The target is an FCP1 homology domain-containing protein from Eubacteriales: MTVIFLDIDGVLCTPLSVRLNWLFRRPMERPFFDPIALGLLRRLVRRTGARVVLSSSWRYSFEDDDPFMQAIRDHFYRTLEANGTPVWDLAPILGRSKGEEIAAWLEQHPGAGFVILDDRPDEFTGTPALKARLVEVDSMRGLRRRDFRQALDLLAGVAPGV

The starting binder is a nanobody, numbered sequentially rather than by an antibody scheme: QVQLVESGGGSVQAGGSLRLSCAASGSTSGILLLGWFRQAPGKEREGVAALIPRTGLPYYANSVKGRFTVSLDNAKNTVYLQMNSLKPEDTALYYCAAWVIDRDDDGKRYLKVYWGQGTQVTVSA

The two are predicted to dock like this:
């Protein structure tokens, strides 16, 4: 199987998404995520058949009891579902680096092809084998065409369907 | 650890405006969400407005949308709540709160919520 390990902040939640909320006076209970980033993620999933595995630090908040935090979680899930890129699974919450948590997920899914979309390369210092699979997104721009291209190239270099 | 210090509360007449400030200090790099909650006497505490510090993406409760604006000064790690068109039902103790990926003594990451002391907002008819 093929998966995309997806971060949120700096990848889908970007300075552009904030500017769009200001410029268009969108309803505040439904802020924009970056539509360019969402569109590219949709194309990547369609081109590769990859499933989305969430690796964001936001995972740590998903069991929080506060209704405000639950509303944010629910908005994120609904947005990705409506985009045709639903969250299929979460990387395990182990209190460790993102690299270590992704590695733990991969141990339970041997032979999975994958790419990592993240803006924090320091999270992968202790997992150098995963760094070769990291598409380092510029957090000031979010997921963009160069990143999409790099992700496609990495997934094309992986053994098919494993 | 994160410390949160609020200021800017006070009394105004209905239709008036106030601006609250919350300065965040300490280990602020792990803040996922930073914002404002309120509690009126005899009521449950409710979320008012918050934002994601890394991007500035805001979230608002329905009861305050269009009237309140949350913003962040990244240089000062200070979140603001601009409250316009205030109503008597906005009367409450307003708290700053931060959801933080913190670390225990062994360096293990976990979620912790930090609260400020609160600042009173009173809106008279």
């Amino acid at each position: 199987m093929t998966v995309i390990f997806l971060d949120i902040d700096g990848v889908l939640c970007t300075p552009l998404s904030v500017r769009l909320n200001w410029l268009f006076r969108r309803p505040m209970e439904r802020p924009f995520f970056d539509p360019i980033a969402l569109g590219l993620l949709r194309r990547l999933v369609r081109r590769t058949g990859a499933r989305v595995v969430l690796s964001s630090s936001w995972r740590y908040s998903f069991e929080d009891d506060d209704p405000f935090m639950q509303a944010i979680r629910d908005h994120f899930y609904r947005t990705l579902e409506a985009n045709g890129t639903p969250v299929w699974d979460l990387a395990p919450i182990l209190g460790r680096s993102k690299g270590e948590e992704i590695a733990a997920w991969l141990e339970q899914h041997p032979g999975a092809g994958f790419v990592i979309l993240d803006d924090r390369p320091d999270e992968f210092t202790g997992t150098p084998a995963l760094k070769a699979r990291l598409v380092e997104v510029d957090s000031m721009r979010g997921l963009r065409r160069r990143d999409f291209r790099q992700a496609l190239d990495l997934l094309a270099g992986v053994a098919p369907g494993v | 650890q994160v410390q949160l210090v609020e200021s800017g509360g006070g009394s105004v007449q209905a239709g008036g405006s106030l601006r609250l400030s919350c300065a965040a200090s300490g280990s602020t790099s792990g803040i996922l969400l930073l914002g404002w909650f309120r509690q009126a006497p005899g009521k449950e505490r409710e979320g008012v407005a918050a934002l994601i510090p890394r991007t500035g993406l805001p979230y608002y409760a329905n009861s305050v949308k269009g009237r309140f604006t949350v913003s962040l000064d990244n240089a000062k790690n200070t979140v603001y709540l601009q409250m316009n068109s205030l109503k008597p039902e906005d009367t409450a103790l307003y708290y700053c709160a931060a959801w933080v990926i913190d670390r225990d003594d062994d360096g293990k990451r976990y979620l912790k919520v930090y609260w400020g002391q609160g600042t009173q907002v009173t809106v008279s008819a």

Every structure here, and every gain or loss in binding, is a computational estimate, not a measurement.

The target's site combines a hydrophobic patch (Trp58, Phe68, Met69), an acidic cluster (Asp7, Asp9, Asp119), and a flank around Tyr60 and Gly95. The nanobody's CDR1 loop lies on the patch, CDR2 reaches the acids, and CDR3 covers the flank. Each mutant is compared with the reference, the best design so far.

The binder's Arg109, in CDR3, rests against target Tyr60, Gly95 and Arg96, with a backbone hydrogen bond to Gly95 and a salt bridge to Glu123. Does aspartate in place of Arg109 improve, impair or maintain binding? It is predicted to impair binding severely, leaving no reliable pose. A short, negative side chain would forfeit the salt bridge and might repel the target's Glu123.

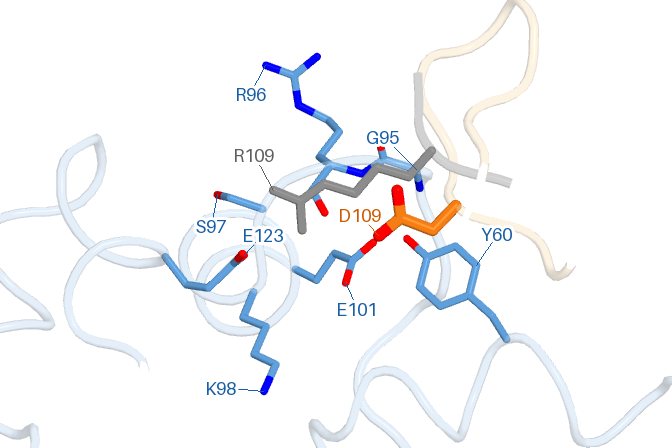
Aspartate (orange) in place of Arg109 (gray), overlaid on the reference pose near target Tyr60, Gly95 and Glu123 (blue). Dashes in these pictures mark polar contacts in a single prediction; the text counts only contacts that most of the models share.

Is isoleucine in place of that same Arg109 an upgrade? No, it is a large predicted downgrade, and the binder cannot be placed with confidence. Isoleucine is uncharged, so repulsion cannot explain both losses; this reference seems to depend on arginine's reach or charge.

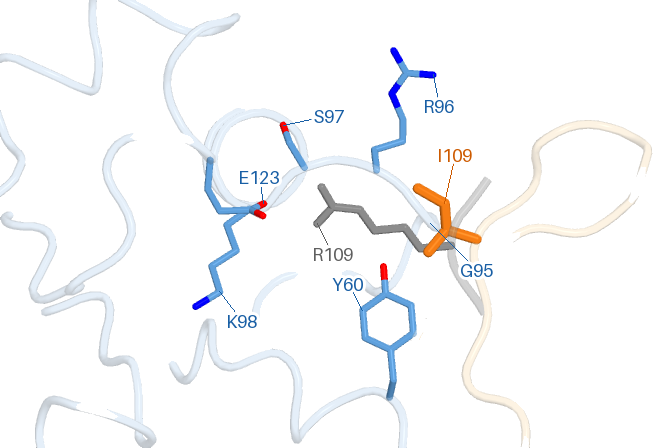
Isoleucine in place of Arg109, overlaid near target Tyr60, Gly95 and Glu123.

If the binder carried tyrosine in place of Arg109, offering a ring to the target's Tyr60, would binding get stronger? No, it is expected to weaken sharply. No dependable pose emerges, suggesting that aromatic bulk cannot replace arginine's contacts here.

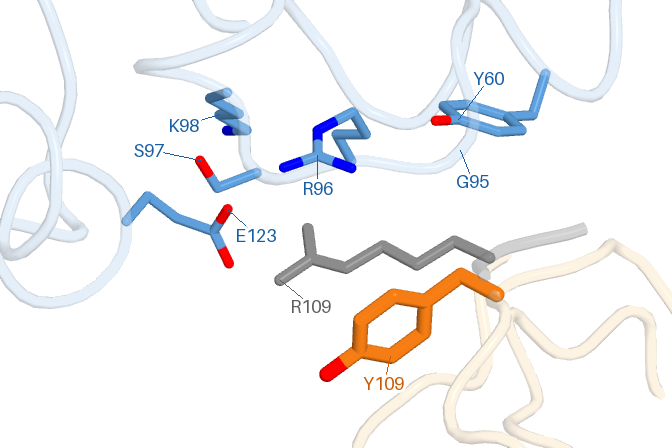
Tyrosine in place of Arg109, overlaid near target Tyr60, Arg96 and Glu123.

In CDR1, Leu32 touches the target's Ser57 and Trp58. Does phenylalanine in place of Leu32 sacrifice binding strength? Yes, predicted strength falls. The ring keeps only Trp58, while binder Leu33, Ile52 and Trp99 lose their packing against target Phe68, Trp58 and Asp66, respectively. In this setting, the larger side chain may displace its neighbours.

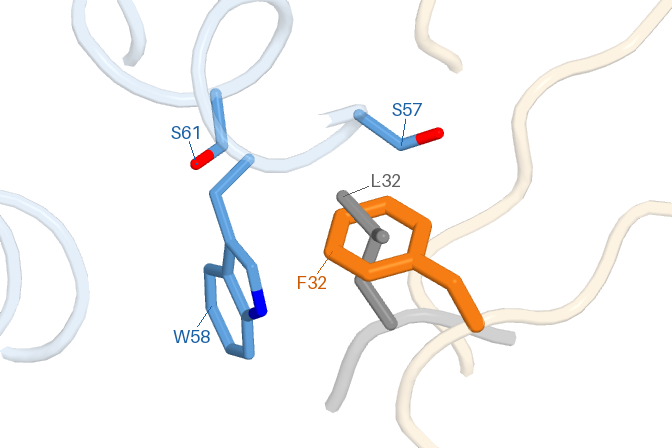
Phenylalanine in place of Leu32, with target Ser57, Trp58 and Ser61.

The binder's Leu33 meets all three residues of the hydrophobic patch, while its Tyr110 grazes target Tyr60. Should isoleucine in place of Leu33, asparagine in place of the salt-bridging Arg109 and tryptophan in place of Tyr110 go into affinity maturation? No; together they badly undermine modelled binding. The pose is uncertain. Losing arginine could be enough, though the substitutions cannot be judged separately.

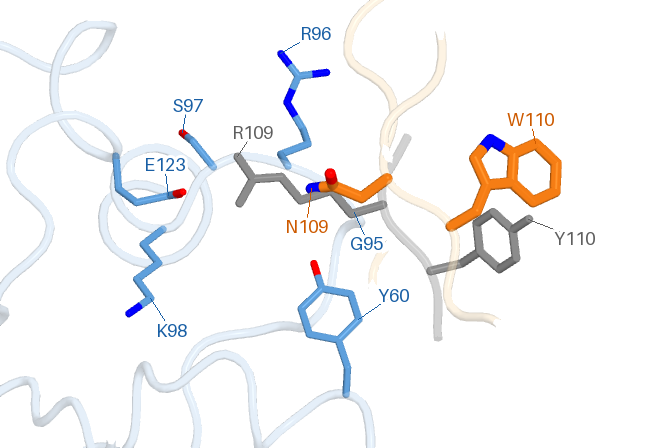
Asparagine in place of Arg109 and tryptophan in place of Tyr110, overlaid near target Tyr60 and Gly95.

In CDR3, Trp99 hydrogen-bonds to target Asp64 and lies against Asp66 and Met69; the binder's Asp106 has no lasting contact. Do tyrosine in place of Trp99 and serine in place of Asp106 improve recognition? No, computed recognition worsens greatly. Tyrosine keeps both packing partners and moves the hydrogen bond to Asp66, while serine stays unengaged. The smaller ring may fit less well, but such similar contacts hardly explain so large a loss.

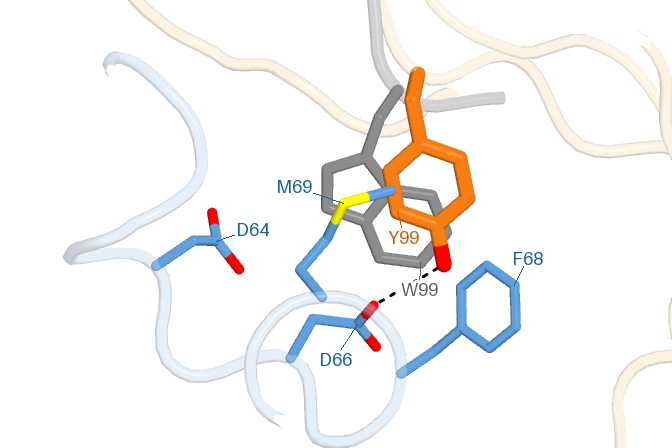
Tyrosine in place of Trp99, with target Asp64, Asp66 and Met69.

In CDR2, Thr55 only brushes target Gly10 and Cys13. What would you estimate for glutamine in place of Thr55, with threonine in place of Leu33 on the patch and asparagine in place of Tyr110 on the flank? Predicted binding is heavily impaired, and no convincing pose remains. A small polar threonine may cover the hydrophobic patch poorly, although any of the three could contribute.

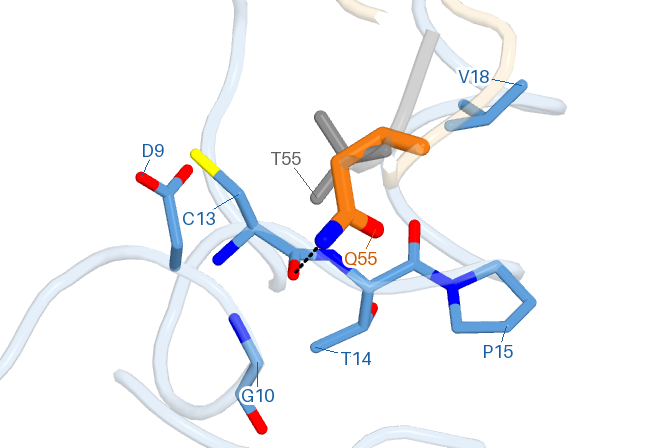
Glutamine in place of Thr55, with target Asp9, Gly10 and Cys13.

Is phenylalanine in place of Leu32, beside target Trp58, an upgrade when paired with glutamine in place of Arg109 on the flank? No, the pair is a steep computed downgrade, without a trustworthy pose. Glutamine is long and polar but cannot form the salt bridge this reference appears to use.

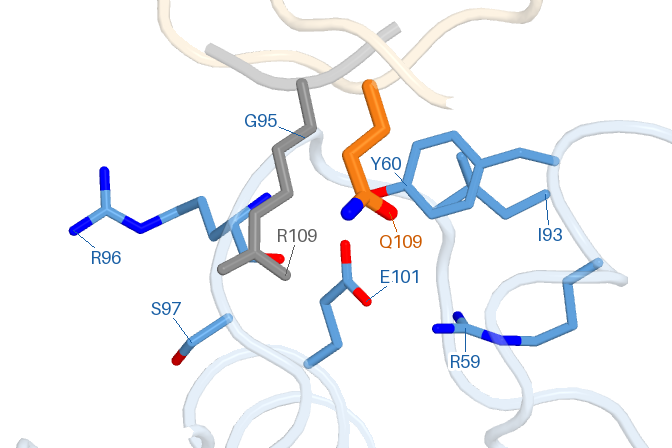
Glutamine in place of Arg109, overlaid near target Tyr60, Ile93 and Gly95.

The binder's Leu32 and Ile52 both lean on target Trp58. With proline in place of Leu32, leucine in place of Ile52 and asparagine in place of Arg109, would binding get stronger? No, it is predicted to become far weaker. The binder's placement is unresolved; proline may distort CDR1 just as CDR3 loses its salt bridge.

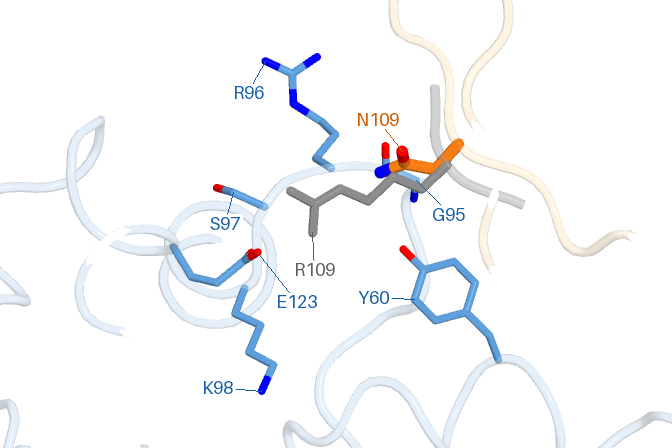
Asparagine in place of Arg109, overlaid near target Tyr60, Gly95 and Glu123.

In CDR2, Tyr59 sits against the target's Pro31. Does arginine in place of Tyr59 sacrifice strength? Yes, modelled strength drops. Arginine only skims target Cys13, Met28, Pro31 and Ile72, and binder Ile52 loses target Trp58. This nonpolar surface probably suits a flat ring better than a flexible, charged chain.

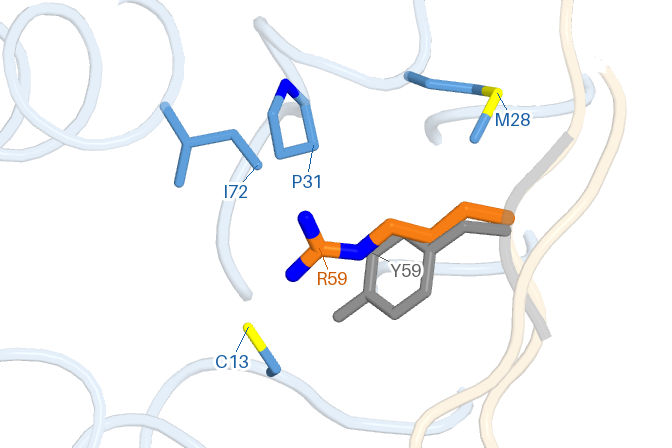
Arginine in place of Tyr59, with the reference overlaid, near target Met28, Pro31 and Ile72.

The binder's Ala50 and Asp102 make no stable contact, while its Leu111 touches target Tyr60, Ser61 and Asp64. Should phenylalanine in place of Ala50, glutamate in place of Asp102 and methionine in place of Leu111 go into affinity maturation? Yes; they boost predicted binding, and this mutant becomes the reference.

Phe50 reaches target Met28, Phe68 and Ile72, Met111 shifts to target Met69, and Glu102 stays free. Binder Tyr59 and Trp99 gain target Val18 and Phe68, respectively, and binder Arg103 hydrogen-bonds to the backbone of target Gly95, although CDR1 gives up some packing. Filling hydrophobic space with Phe50 is a plausible reason, but no mutant isolates it.

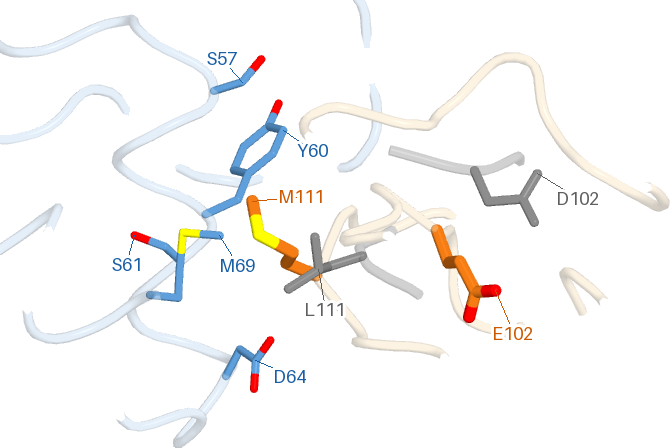
Methionine in place of Leu111 and glutamate in place of Asp102, with target Tyr60, Ser61 and Met69.

In CDR3, Asp104 has no regular partner on the target. Does asparagine in place of Asp104 confer improved recognition? Yes, computed recognition improves, making this the new reference. Asn104 also lacks a steady partner, while framework Asn62 gains a backbone hydrogen bond to target Arg25. Removing negative charge near an acidic surface may help, but the contacts leave the cause unclear.

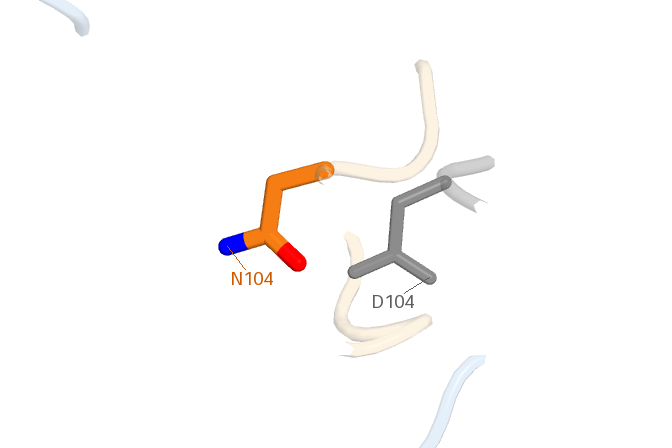
Asparagine in place of Asp104, with no target residue close enough to draw.

The binder's Ile101 touches target Tyr60, and its Arg109 now lies against target Tyr60, Ile93 and Gly95 without the original salt bridge. Do glutamate in place of Ile101 and phenylalanine in place of Arg109 improve, impair or maintain binding? They are expected to impair it greatly. The binder adopts a different pose, in which Glu101 forms a salt bridge with target Arg141 and Phe109 rests on that same residue. Added charge or a rigid ring may have spoiled the fit around target Tyr60.

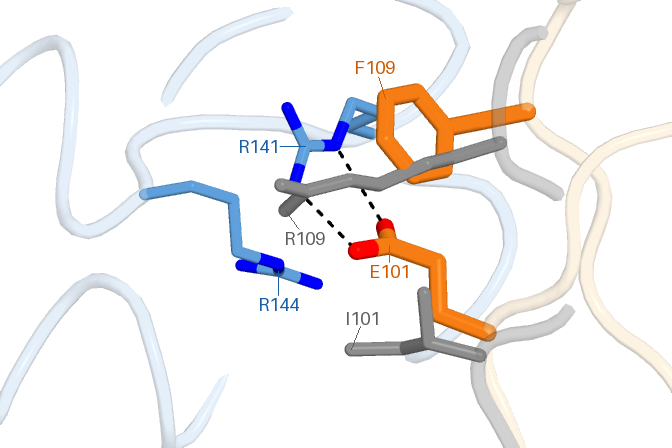
Glutamate in place of Ile101 and phenylalanine in place of Arg109, with the reference overlaid, near target Arg141 and Arg144.

The reference's Leu32 makes only glancing contact with target Asp9 and Ser57. Is phenylalanine in place of Leu32, with leucine in place of Arg109 on the flank, an upgrade? Yes, a predicted upgrade, and both substitutions enter the reference.

Phe32 covers target Ser57, Trp58 and Met69, while Leu109 retains target Tyr60, Ile93 and Gly95. Binder Asn104 gains a hydrogen bond to target Glu63, and binder Tyr110 meets target Ser61. Phe32 alone hurt the starting design, so context seems to matter: the intervening substitutions may have made room for the ring and left position 109 with a packing role that leucine can fill.

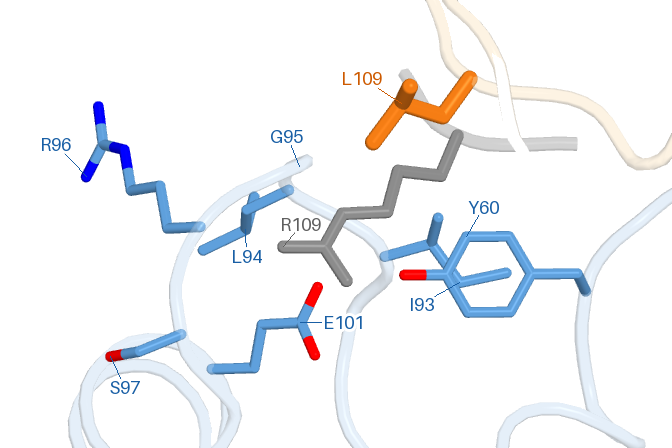
Leucine in place of Arg109, with target Tyr60, Ile93 and Gly95.

The binder's Arg54 forms salt bridges with target Asp7 and Asp119 and hydrogen-bonds to the backbone of Asp9, despite lying against the positive Arg120. Binder Lys112 pairs with target Glu63. With lysine in place of Arg54, glutamine in place of Lys112 and leucine in place of Phe32 on the patch, would binding get stronger? No, it is predicted to weaken.

Lys54 keeps only target Arg120, Leu32 keeps only target Trp58, and Gln112 disengages. Binder Ile52 and Met111 gain some packing, but Leu33 loses some, and Trp99 switches its hydrogen bond from target Asp66 to Asp64. Lost salt bridges and thinner hydrophobic coverage could both contribute.

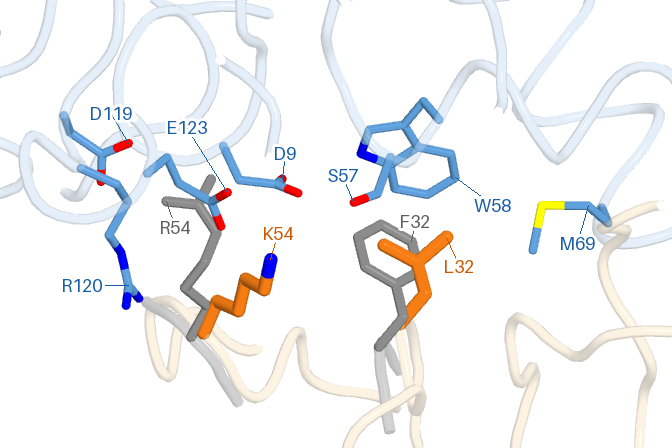
Lysine in place of Arg54 and leucine in place of Phe32, with target Asp9, Trp58, Asp119 and Arg120.

The best design carries Phe32, Phe50, Glu102, Asn104, Leu109 and Met111. Its interface is modelled with confidence, and it is predicted to bind far better than the start: QVQLVESGGGSVQAGGSLRLSCAASGSTSGIFLLGWFRQAPGKEREGVAFLIPRTGLPYYANSVKGRFTVSLDNAKNTVYLQMNSLKPEDTALYYCAAWVIERNDDGKLYMKVYWGQGTQVTVSA

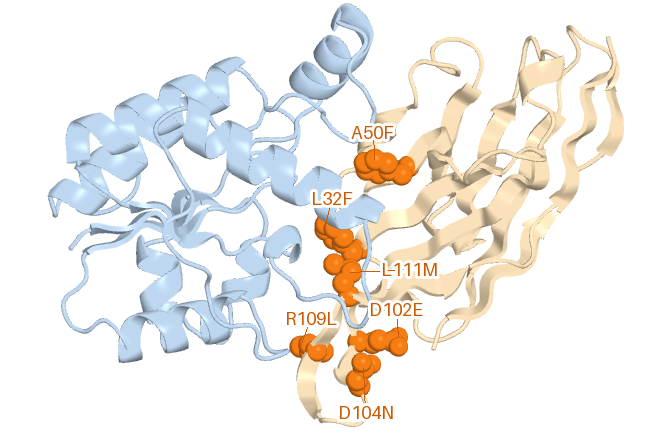
The final complex, with the target pale blue, the binder pale orange and the substituted side chains as orange spheres.

Against this target, the predictions favor broad hydrophobic coverage. Binder Phe32, Leu33, Phe37, Phe50 and Trp99 supply aromatic and aliphatic side chains for target Trp58, Phe68, Met69 and their neighbours. Nonpolar Ile101, Leu109 and Met111 in CDR3 surround target Tyr60, and a ring at binder position 59 suits target Pro31. The target's acids take positive or hydrogen-bonding partners: binder Arg54 for Asp7 and Asp119, and binder Asn104 and Lys112 for Glu63. Many of these preferences rest on modelled contacts or grouped substitutions.

The predictions disfavor arginine at binder position 59 and, less separably, a polar residue at 33, a smaller ring at 99 or an acid at 101. They favor keeping Arg109 while it pairs with target Glu123; leucine there succeeds alongside Phe32 in an interface that has already given up that salt bridge.